# Editing a minibinder against a reelin domain-containing protein from Ridgeia piscesae

Target sequence: MVIACLVILGITLGRGVHGYGNGAAHPACTHMHVAHGEYQRGPSPYSISLPDSPTKYSAANQVKLCIRASEIWRGTLVQARRADNSDIFPVGSWSEEVPADTRLMTCSIEGDSITHANTKQKDDNVCFMWQPPTEPVGDIFFIATVATTKDIWWMNLTTPQLSPEVDYGTAGGYGIHYSAVLLLLSVAMRSLF

Starting binder sequence: MKMPPTKNALFPESEEEYEEGRRQHVRRLFEYALETGDGEFAARFAQMIANSPDFRRAFEEIQ

In silico complex, binder last:
Amino acid sequence: MVIACLVILGITLGRGVHGYGNGAAHPACTHMHVAHGEYQRGPSPYSISLPDSPTKYSAANQVKLCIRASEIWRGTLVQARRADNSDIFPVGSWSEEVPADTRLMTCSIEGDSITHANTKQKDDNVCFMWQPPTEPVGDIFFIATVATTKDIWWMNLTTPQLSPEVDYGTAGGYGIHYSAVLLLLSVAMRSLF
Amino acid sequence: MKMPPTKNALFPESEEEYEEGRRQHVRRLFEYALETGDGEFAARFAQMIANSPDFRRAFEEIQ
């Protein structure tokens, strides 16, 4: 049962604490702004790209996303979001194997966002691996804010949309979801099965 | 929903500012769940609170 698993996982204490100098604060999770001030409206020295040029996503494969930069940068926030804008949570999660000076951030689901780990200068072609969610969430796109400084930053850096694969689950696997529910019900009823 | 910009969201300048940001985030998500009545969003919010001591503490502090 899901509740029993959550109780077991809840016993694993001792998670690290992220201090204030180690990346974005949580209000950025929804608005993605660096500060109250104006973002830059001219041509951006930054973009985000999908080197493999995928048009679809599935839970079976991670998606590589890179920050491209013609100038140094110091801060970022990167998320995958639903294209329909009905959800204020980012979707999916990111691999924990991140480049130096970057870290995962949790806006709702653990590791669902990427931010800087410090304010050191960072260069071109810093890449991350996005893990699609276990269930499809409709069309998605990636979005980023990238800051040179707290006063000089660009937002709304986006990729093209990705659609979920037609056969999102694994072949032969997803009759299992139905059977797993039946199995869990039979265990819960245990005295008669 | 409309969330006001935070003074130093990507580059907080103190531990107090950072922690206040977490409280604002939790408050906004809680208000969003109440405004919309969206059961799936409310369940995700509850799971976030259950799984994170930091978010749970922030939620208690805004009560």

Every complex here is a computed model, and every binding outcome is a prediction rather than a measurement.

## Round 1: Y18D, Y32I

Q: In the binder's first helix, Y18 rests against target G19, Y20 and A25, and Y32 against target I88. What do Y18D and Y32I do to predicted binding?

A: They impair it, so the starting design remains the parent sequence. Both replacements only graze the target, suggesting that the smaller side chains cannot cover the same surface.

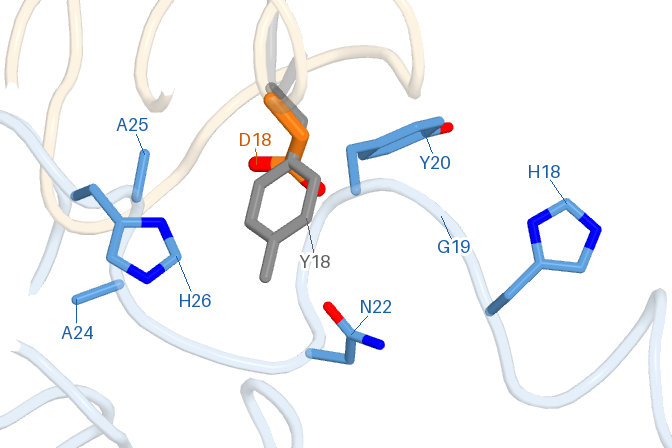
Y18D near target G19, Y20 and A25, with the old side chain gray, the new one orange and target residues blue. Each close-up shows one of several predicted models, with close polar atoms joined by dashes; the text goes by what most predictions agree on, which may be fewer bonds.

## Round 2: R22Y, R44V

Q: Binder R22, in helix 1, brushes target H26. R44, in helix 2, forms a salt bridge with target D87 and lies against target F89. Are R22Y and R44V favourable or unfavourable for predicted binding?

A: Strongly unfavourable, and both are dropped. No reliable pose emerges. Valine cannot pair with a carboxylate, a plausible cause, though R22Y may contribute.

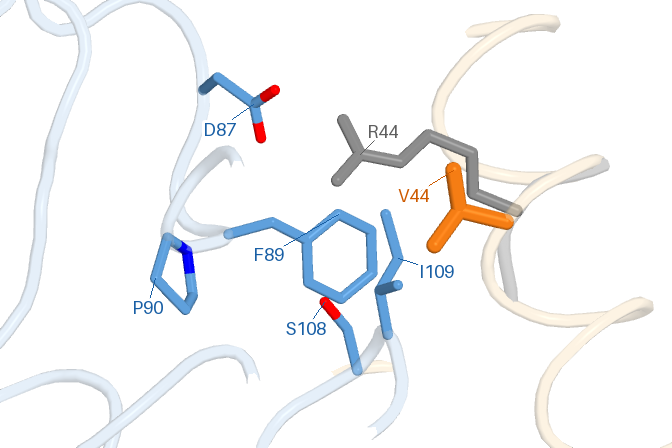
R44V overlaid on the parent pose, near target D87 and F89.

## Round 3: L10F, Q24M, N51S

Q: Binder loop residue L10 sits among target A24, V34, T76 and H116, with backbone hydrogen bonds to V34 and H116. Q24, in helix 1, grazes target P27, while N51, in helix 2, has no lasting contact. Are L10F, Q24M and N51S predicted to strengthen or weaken binding?

A: Predicted to strengthen it, and all three enter the parent sequence. F10 preserves leucine's contacts and adds target A28, H33, G75, L77 and T145. M24 settles against target P27, and S51 brushes target S108. The ring probably fills a largely nonpolar pocket better, although no edit is tested alone.

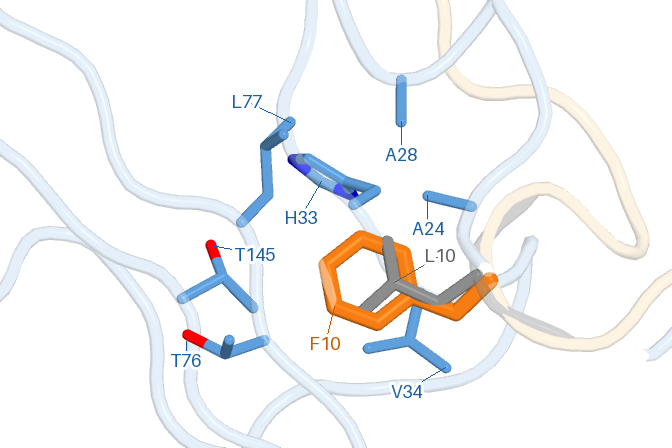
L10F among target A24, A28, H33, V34, T76, L77 and T145.

## Round 4: S14V, F45M

Q: Binder S14, just before helix 1, lightly touches target Y20, as F45 in helix 2 does target F89. What do S14V and F45M do to predicted affinity?

A: They lower it sharply and are discarded. The model finds no convincing pose. Such light contacts explain little, so the cause may lie within the binder: serine can cap the start of a helix, and phenylalanine may support the core.

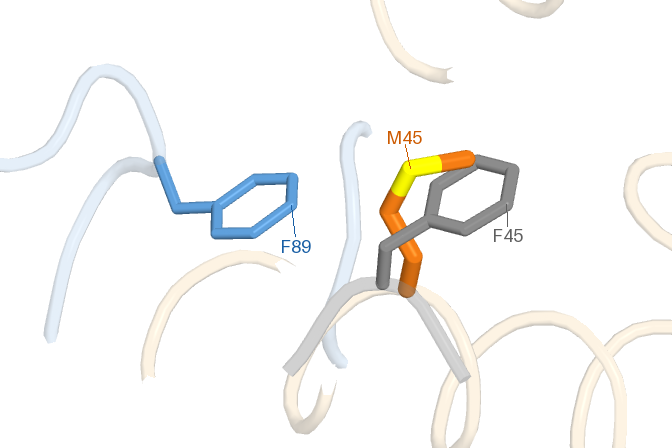
F45M overlaid on the parent pose, beside target F89.

## Round 5: P5S, S14W, R44N

Q: Binder loop residue P5 touches target H33 and hydrogen-bonds through its backbone to target H36. S14 grazes target Y20, and R44 pairs with target D87. Keep or toss P5S, S14W and R44N?

A: Toss; predicted binding worsens greatly, with no dependable pose. Losing the salt bridge, the possible helix cap or proline's rigidity could each matter.

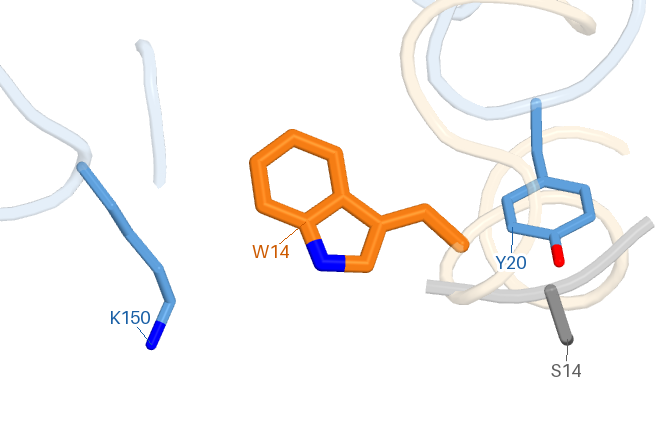
S14W overlaid on the parent pose, near target Y20 and K150.

## Round 6: E15G, D38E

Q: Binder E15 begins helix 1 and leans on target Y20. D38, in a binder loop, makes no regular target contact. How do E15G and D38E affect predicted binding?

A: They leave it about unchanged, and the parent sequence stands. G15 hardly reaches target Y20, and E38 of the binder stays off the interface. The glutamate at position 15 seems dispensable.

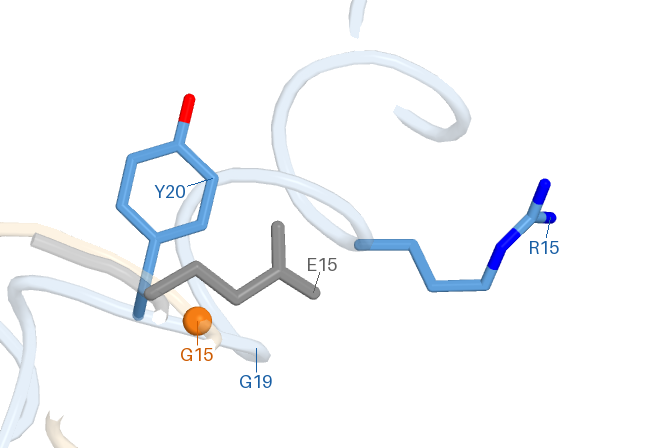
E15G near target G19 and Y20.

## Round 7: R22K, M48F

Q: Binder R22 now rests on target H26, and M48, in helix 2, on target S108. Are R22K and M48F favourable or unfavourable for predicted binding?

A: Neither; they look neutral and are not adopted. K22 loosens against target H26. F48 reaches target T106 as well as S108, but binder F55 loses T106, so gains and losses may cancel.

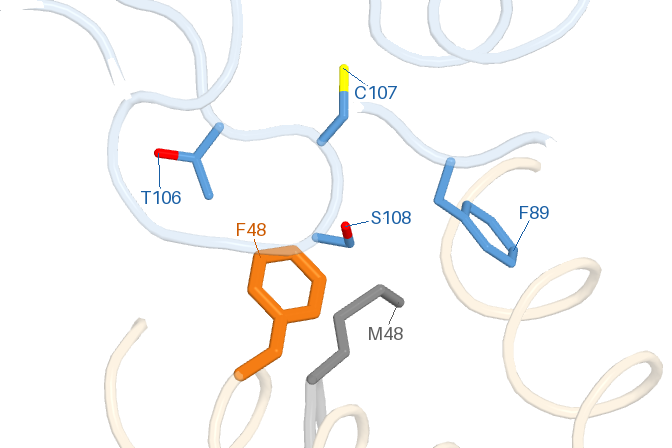
M48F near target T106, C107 and S108.

## Round 8: P5K, H25R

Q: Binder P5 contacts target H33 and H36. H25, in helix 1, lies against target H26 and C29 and hydrogen-bonds to the backbone of target C107. Are P5K and H25R predicted to strengthen or weaken binding?

A: Predicted to strengthen it, and both carry forward. R25 retains histidine's contacts, adds packing on target P27 and C107, and hydrogen-bonds to target T30 and S108. K5 only skims target H36. Arginine's reach and multiple hydrogen-bond donors make it the likelier contributor.

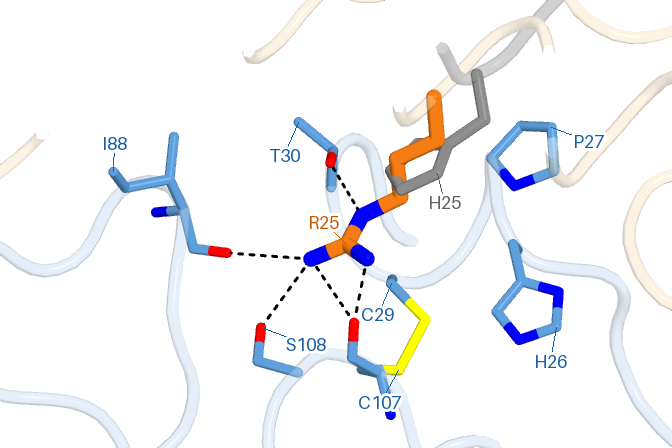
H25R among target H26, P27, C29, T30, C107 and S108.

## Round 9: E15A, E61D

Q: Binder E15 lies against target Y20, while E61, in helix 3, has no stable target contact. What do E15A and E61D do to predicted affinity?

A: They leave it much the same, so the parent sequence stays. A15 still meets target Y20, and D61 remains uninvolved. Again, position 15 appears not to need a charge.

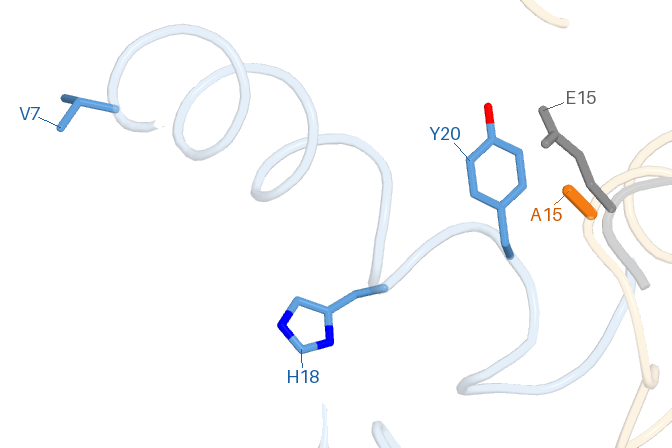
E15A near target H18 and Y20.

## Round 10: P4E, L34F, A43G

Q: Binder loop residue P4 grazes target H31, L34 in helix 1 is off the interface, and A43 in helix 2 grazes target V181. Keep or toss P4E, L34F and A43G?

A: Toss; predicted binding worsens markedly. E4 brushes target P27, while F34 and G43 hold no contact. Binder K7 loses a hydrogen bond to target H36, and binder F55 leaves target S108. These shifts hardly explain the drop; glycine may destabilize the helix, or losing proline may loosen the loop.

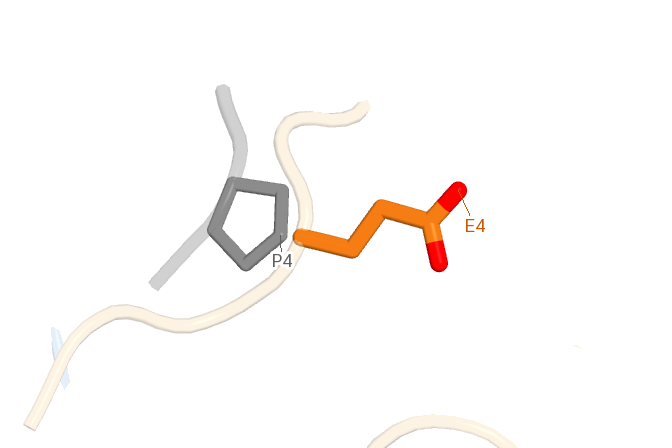
P4E, with no target residue near enough to draw.

## Round 11: P4Q, F10Y, P12S

Q: In the binder's opening loop, P4 grazes target H31, F10 fills the pocket around target V34 and L77, and P12 skims target Y20, G21, G23 and A25. What do P4Q, F10Y and P12S do to predicted binding?

A: They impair it severely and are rejected. No trustworthy pose forms. The pocket may have no room for a hydroxyl, and removing two prolines could make the loop too flexible.

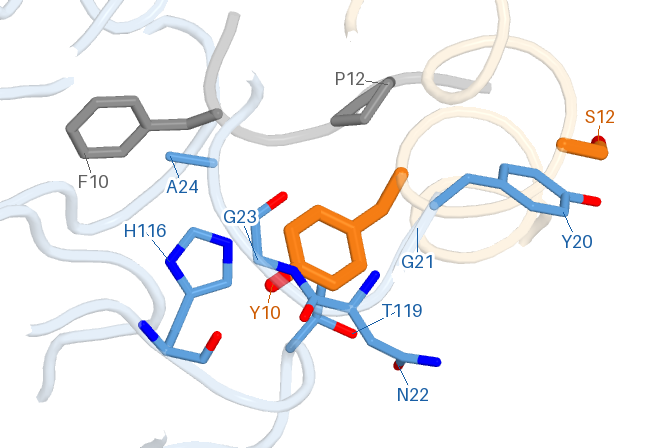
F10Y and P12S overlaid on the parent pose, near target Y20, A24 and H116.

## Round 12: Y18W, F41Q

Q: Binder Y18 covers target G19, Y20, A25 and H26. F41, in helix 2, sits against target I88 and F89. Are Y18W and F41Q favourable or unfavourable for predicted binding?

A: Very unfavourable; neither is kept. W18 trades target G19 and H26 for G23 and A24, while Q41 barely reaches target F89. A polar amide probably suits that hydrophobic patch poorly, though the bulkier tryptophan may also cost something.

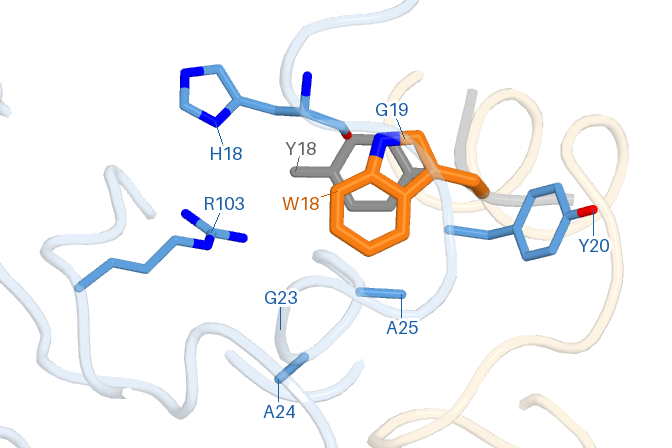
Y18W near target Y20, G23, A24 and A25.

## Round 13: E15L, R28W

Q: In binder helix 1, E15 rests on target Y20, and R28 has no persistent target contact. Are E15L and R28W predicted to strengthen or weaken binding?

A: Predicted to strengthen it, and both join the parent sequence. L15 stays against target Y20, while W28 gains target T30 and I88. The new indole packing is the likelier explanation, since earlier edits at position 15 make little difference, but leucine may help too.

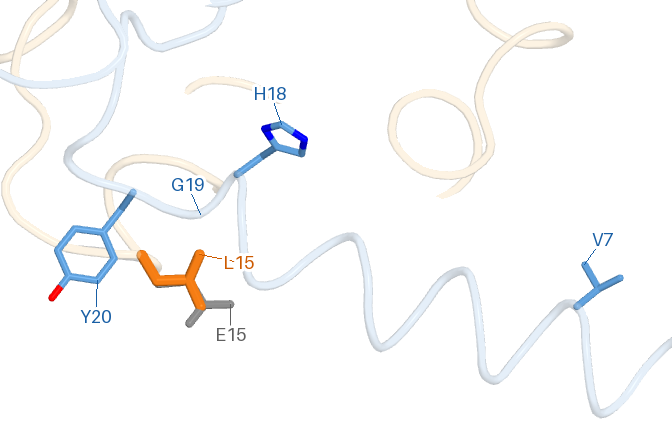
E15L near target G19 and Y20.

## Round 14: K7P, R22M, F41E

Q: Binder loop residue K7 touches target H36, R22 touches target H26, and F41 covers target I88 and F89. What do K7P, R22M and F41E do to predicted affinity?

A: They lower it and are set aside. P7 and M22 keep their partners, but E41 only grazes target F89, and binder E40 loses its salt bridge to target R82. As with glutamine, a polar residue at position 41 seems a poor match.

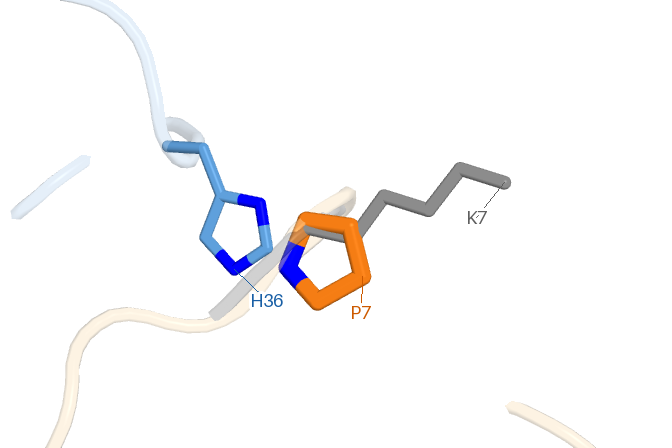
K7P beside target H36.

## Round 15: K5E, F10W, S14M

Q: Binder K5 now contacts target H33 and H36 and forms a salt bridge with target E38. F10 occupies its pocket, and S14 brushes target Y20. Keep or toss K5E, F10W and S14M?

A: Toss; predicted binding is much worse. E5 hydrogen-bonds to target H33 but forfeits the salt bridge. W10 adds target A147 and a bond to the H33 backbone, yet loses the backbone pairing with target V34. M14 loses contact. Charge reversal, pocket crowding and loss of the possible cap are all candidates.

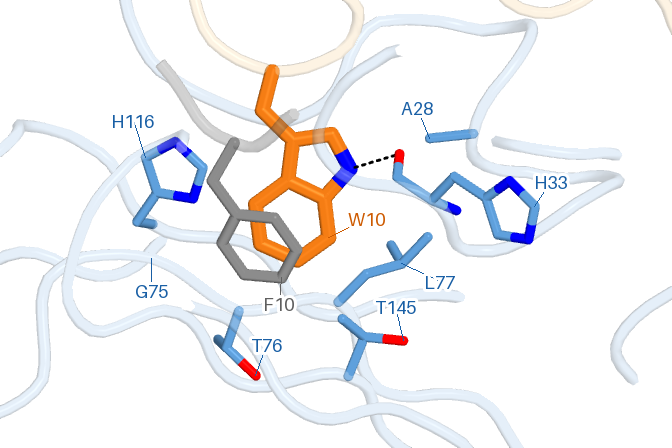
F10W among target H33, L77, H116 and T145.

## Round 16: L29R, R44E

Q: Binder L29, in helix 1, rests on target F89. R44 also touches F89 and pairs with target D87, close to the positive target R82. How do L29R and R44E affect predicted binding?

A: They impair it greatly and are discarded. No credible pose remains. Glutamate would likely repel target D87 despite the nearby R82, and R29 brings charge to a hydrophobic contact.

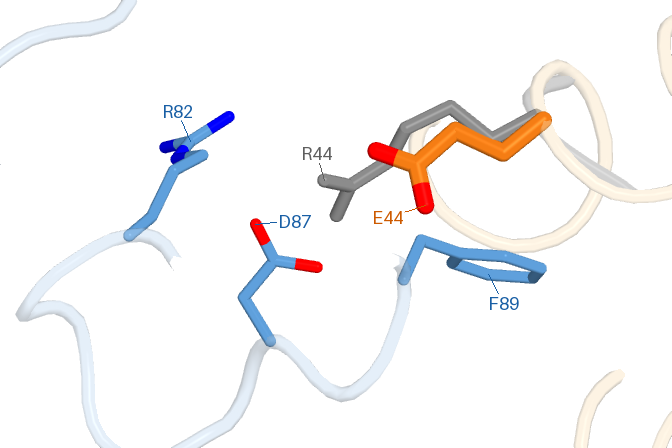
R44E overlaid on the parent pose, near target R82, D87 and F89.

## Round 17: S14A, R57K

Q: Binder S14 grazes target Y20, and R57, in helix 3, is off the interface. Are S14A and R57K favourable or unfavourable for predicted binding?

A: Strongly unfavourable, so the parent sequence holds. Neither new residue maintains a target contact, while binder K5, T6 and Y18 lose interactions with target E38, H31 and H26, respectively. Because R57K is conservative, the missing serine hydroxyl is the main suspect, consistent with helix capping.

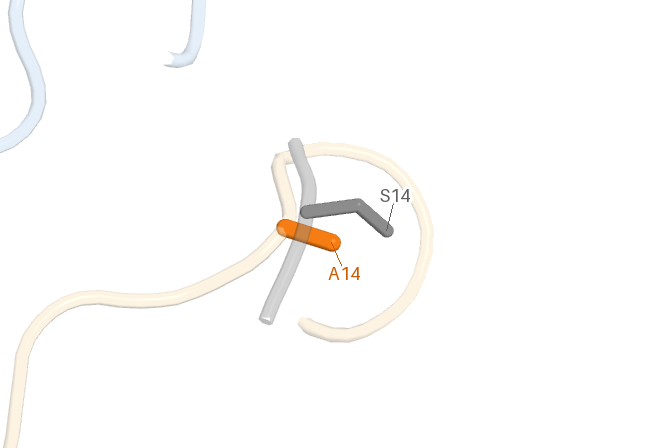
S14A with the parent binder overlaid on the new pose, and no target residue near enough to draw.

## Round 18: S14Q, M48Y

Q: Binder S14 brushes target Y20, and M48 lies against target S108. Are S14Q and M48Y predicted to strengthen or weaken binding?

A: Predicted to weaken it greatly, and both are dropped. The model settles on no reliable pose. A ring at position 48 is tolerated in round 7, which points toward S14Q, although tyrosine's hydroxyl could also interfere.

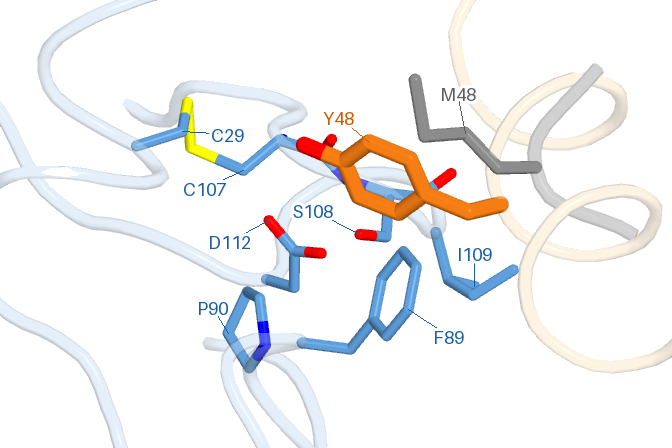
M48Y overlaid on the parent pose, near target F89, C107, S108 and I109.

## What this target wants from a binder

The best design comes from round 13 and carries P5K, L10F, E15L, Q24M, H25R, R28W and N51S. Its interface is confidently modelled, and its predicted binding is far better than the starting design's.

Final binder sequence: MKMPKTKNAFFPESLEEYEEGRRMRVRWLFEYALETGDGEFAARFAQMIASSPDFRRAFEEIQ

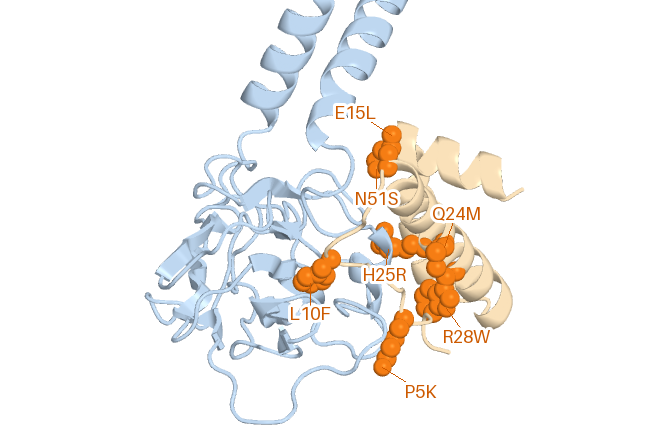
The final complex, with the target pale blue, the binder pale orange and side chains that differ from the start as orange spheres.

The predictions favor a binder loop held by backbone hydrogen bonds from T6, A9 and F10 to target H36, A25, V34 and H116. Phenylalanine suits the pocket at binder position 10, with F11 alongside against target V34, A147 and K150.

On the binder's helices, they favor Y18 against target Y20 and A25, and R25 bonded to target T30 and the C107 backbone. Hydrophobic W28, L29 and F41 cover the patch around target I88 and F89, while F55 meets target H26 and T106 through S108. Binder K5, E40 and R44 complement the charges of target E38, R82 and D87, respectively. Binder position 15 is permissive.

The predictions argue against replacing binder S14 or R44, putting polar residues at 41, exchanging F10 for tyrosine or tryptophan, or exchanging Y18 for aspartate or tryptophan. Every round combines edits, so these preferences remain inferences, best supported where the pattern repeats, at binder positions 14, 41 and 44.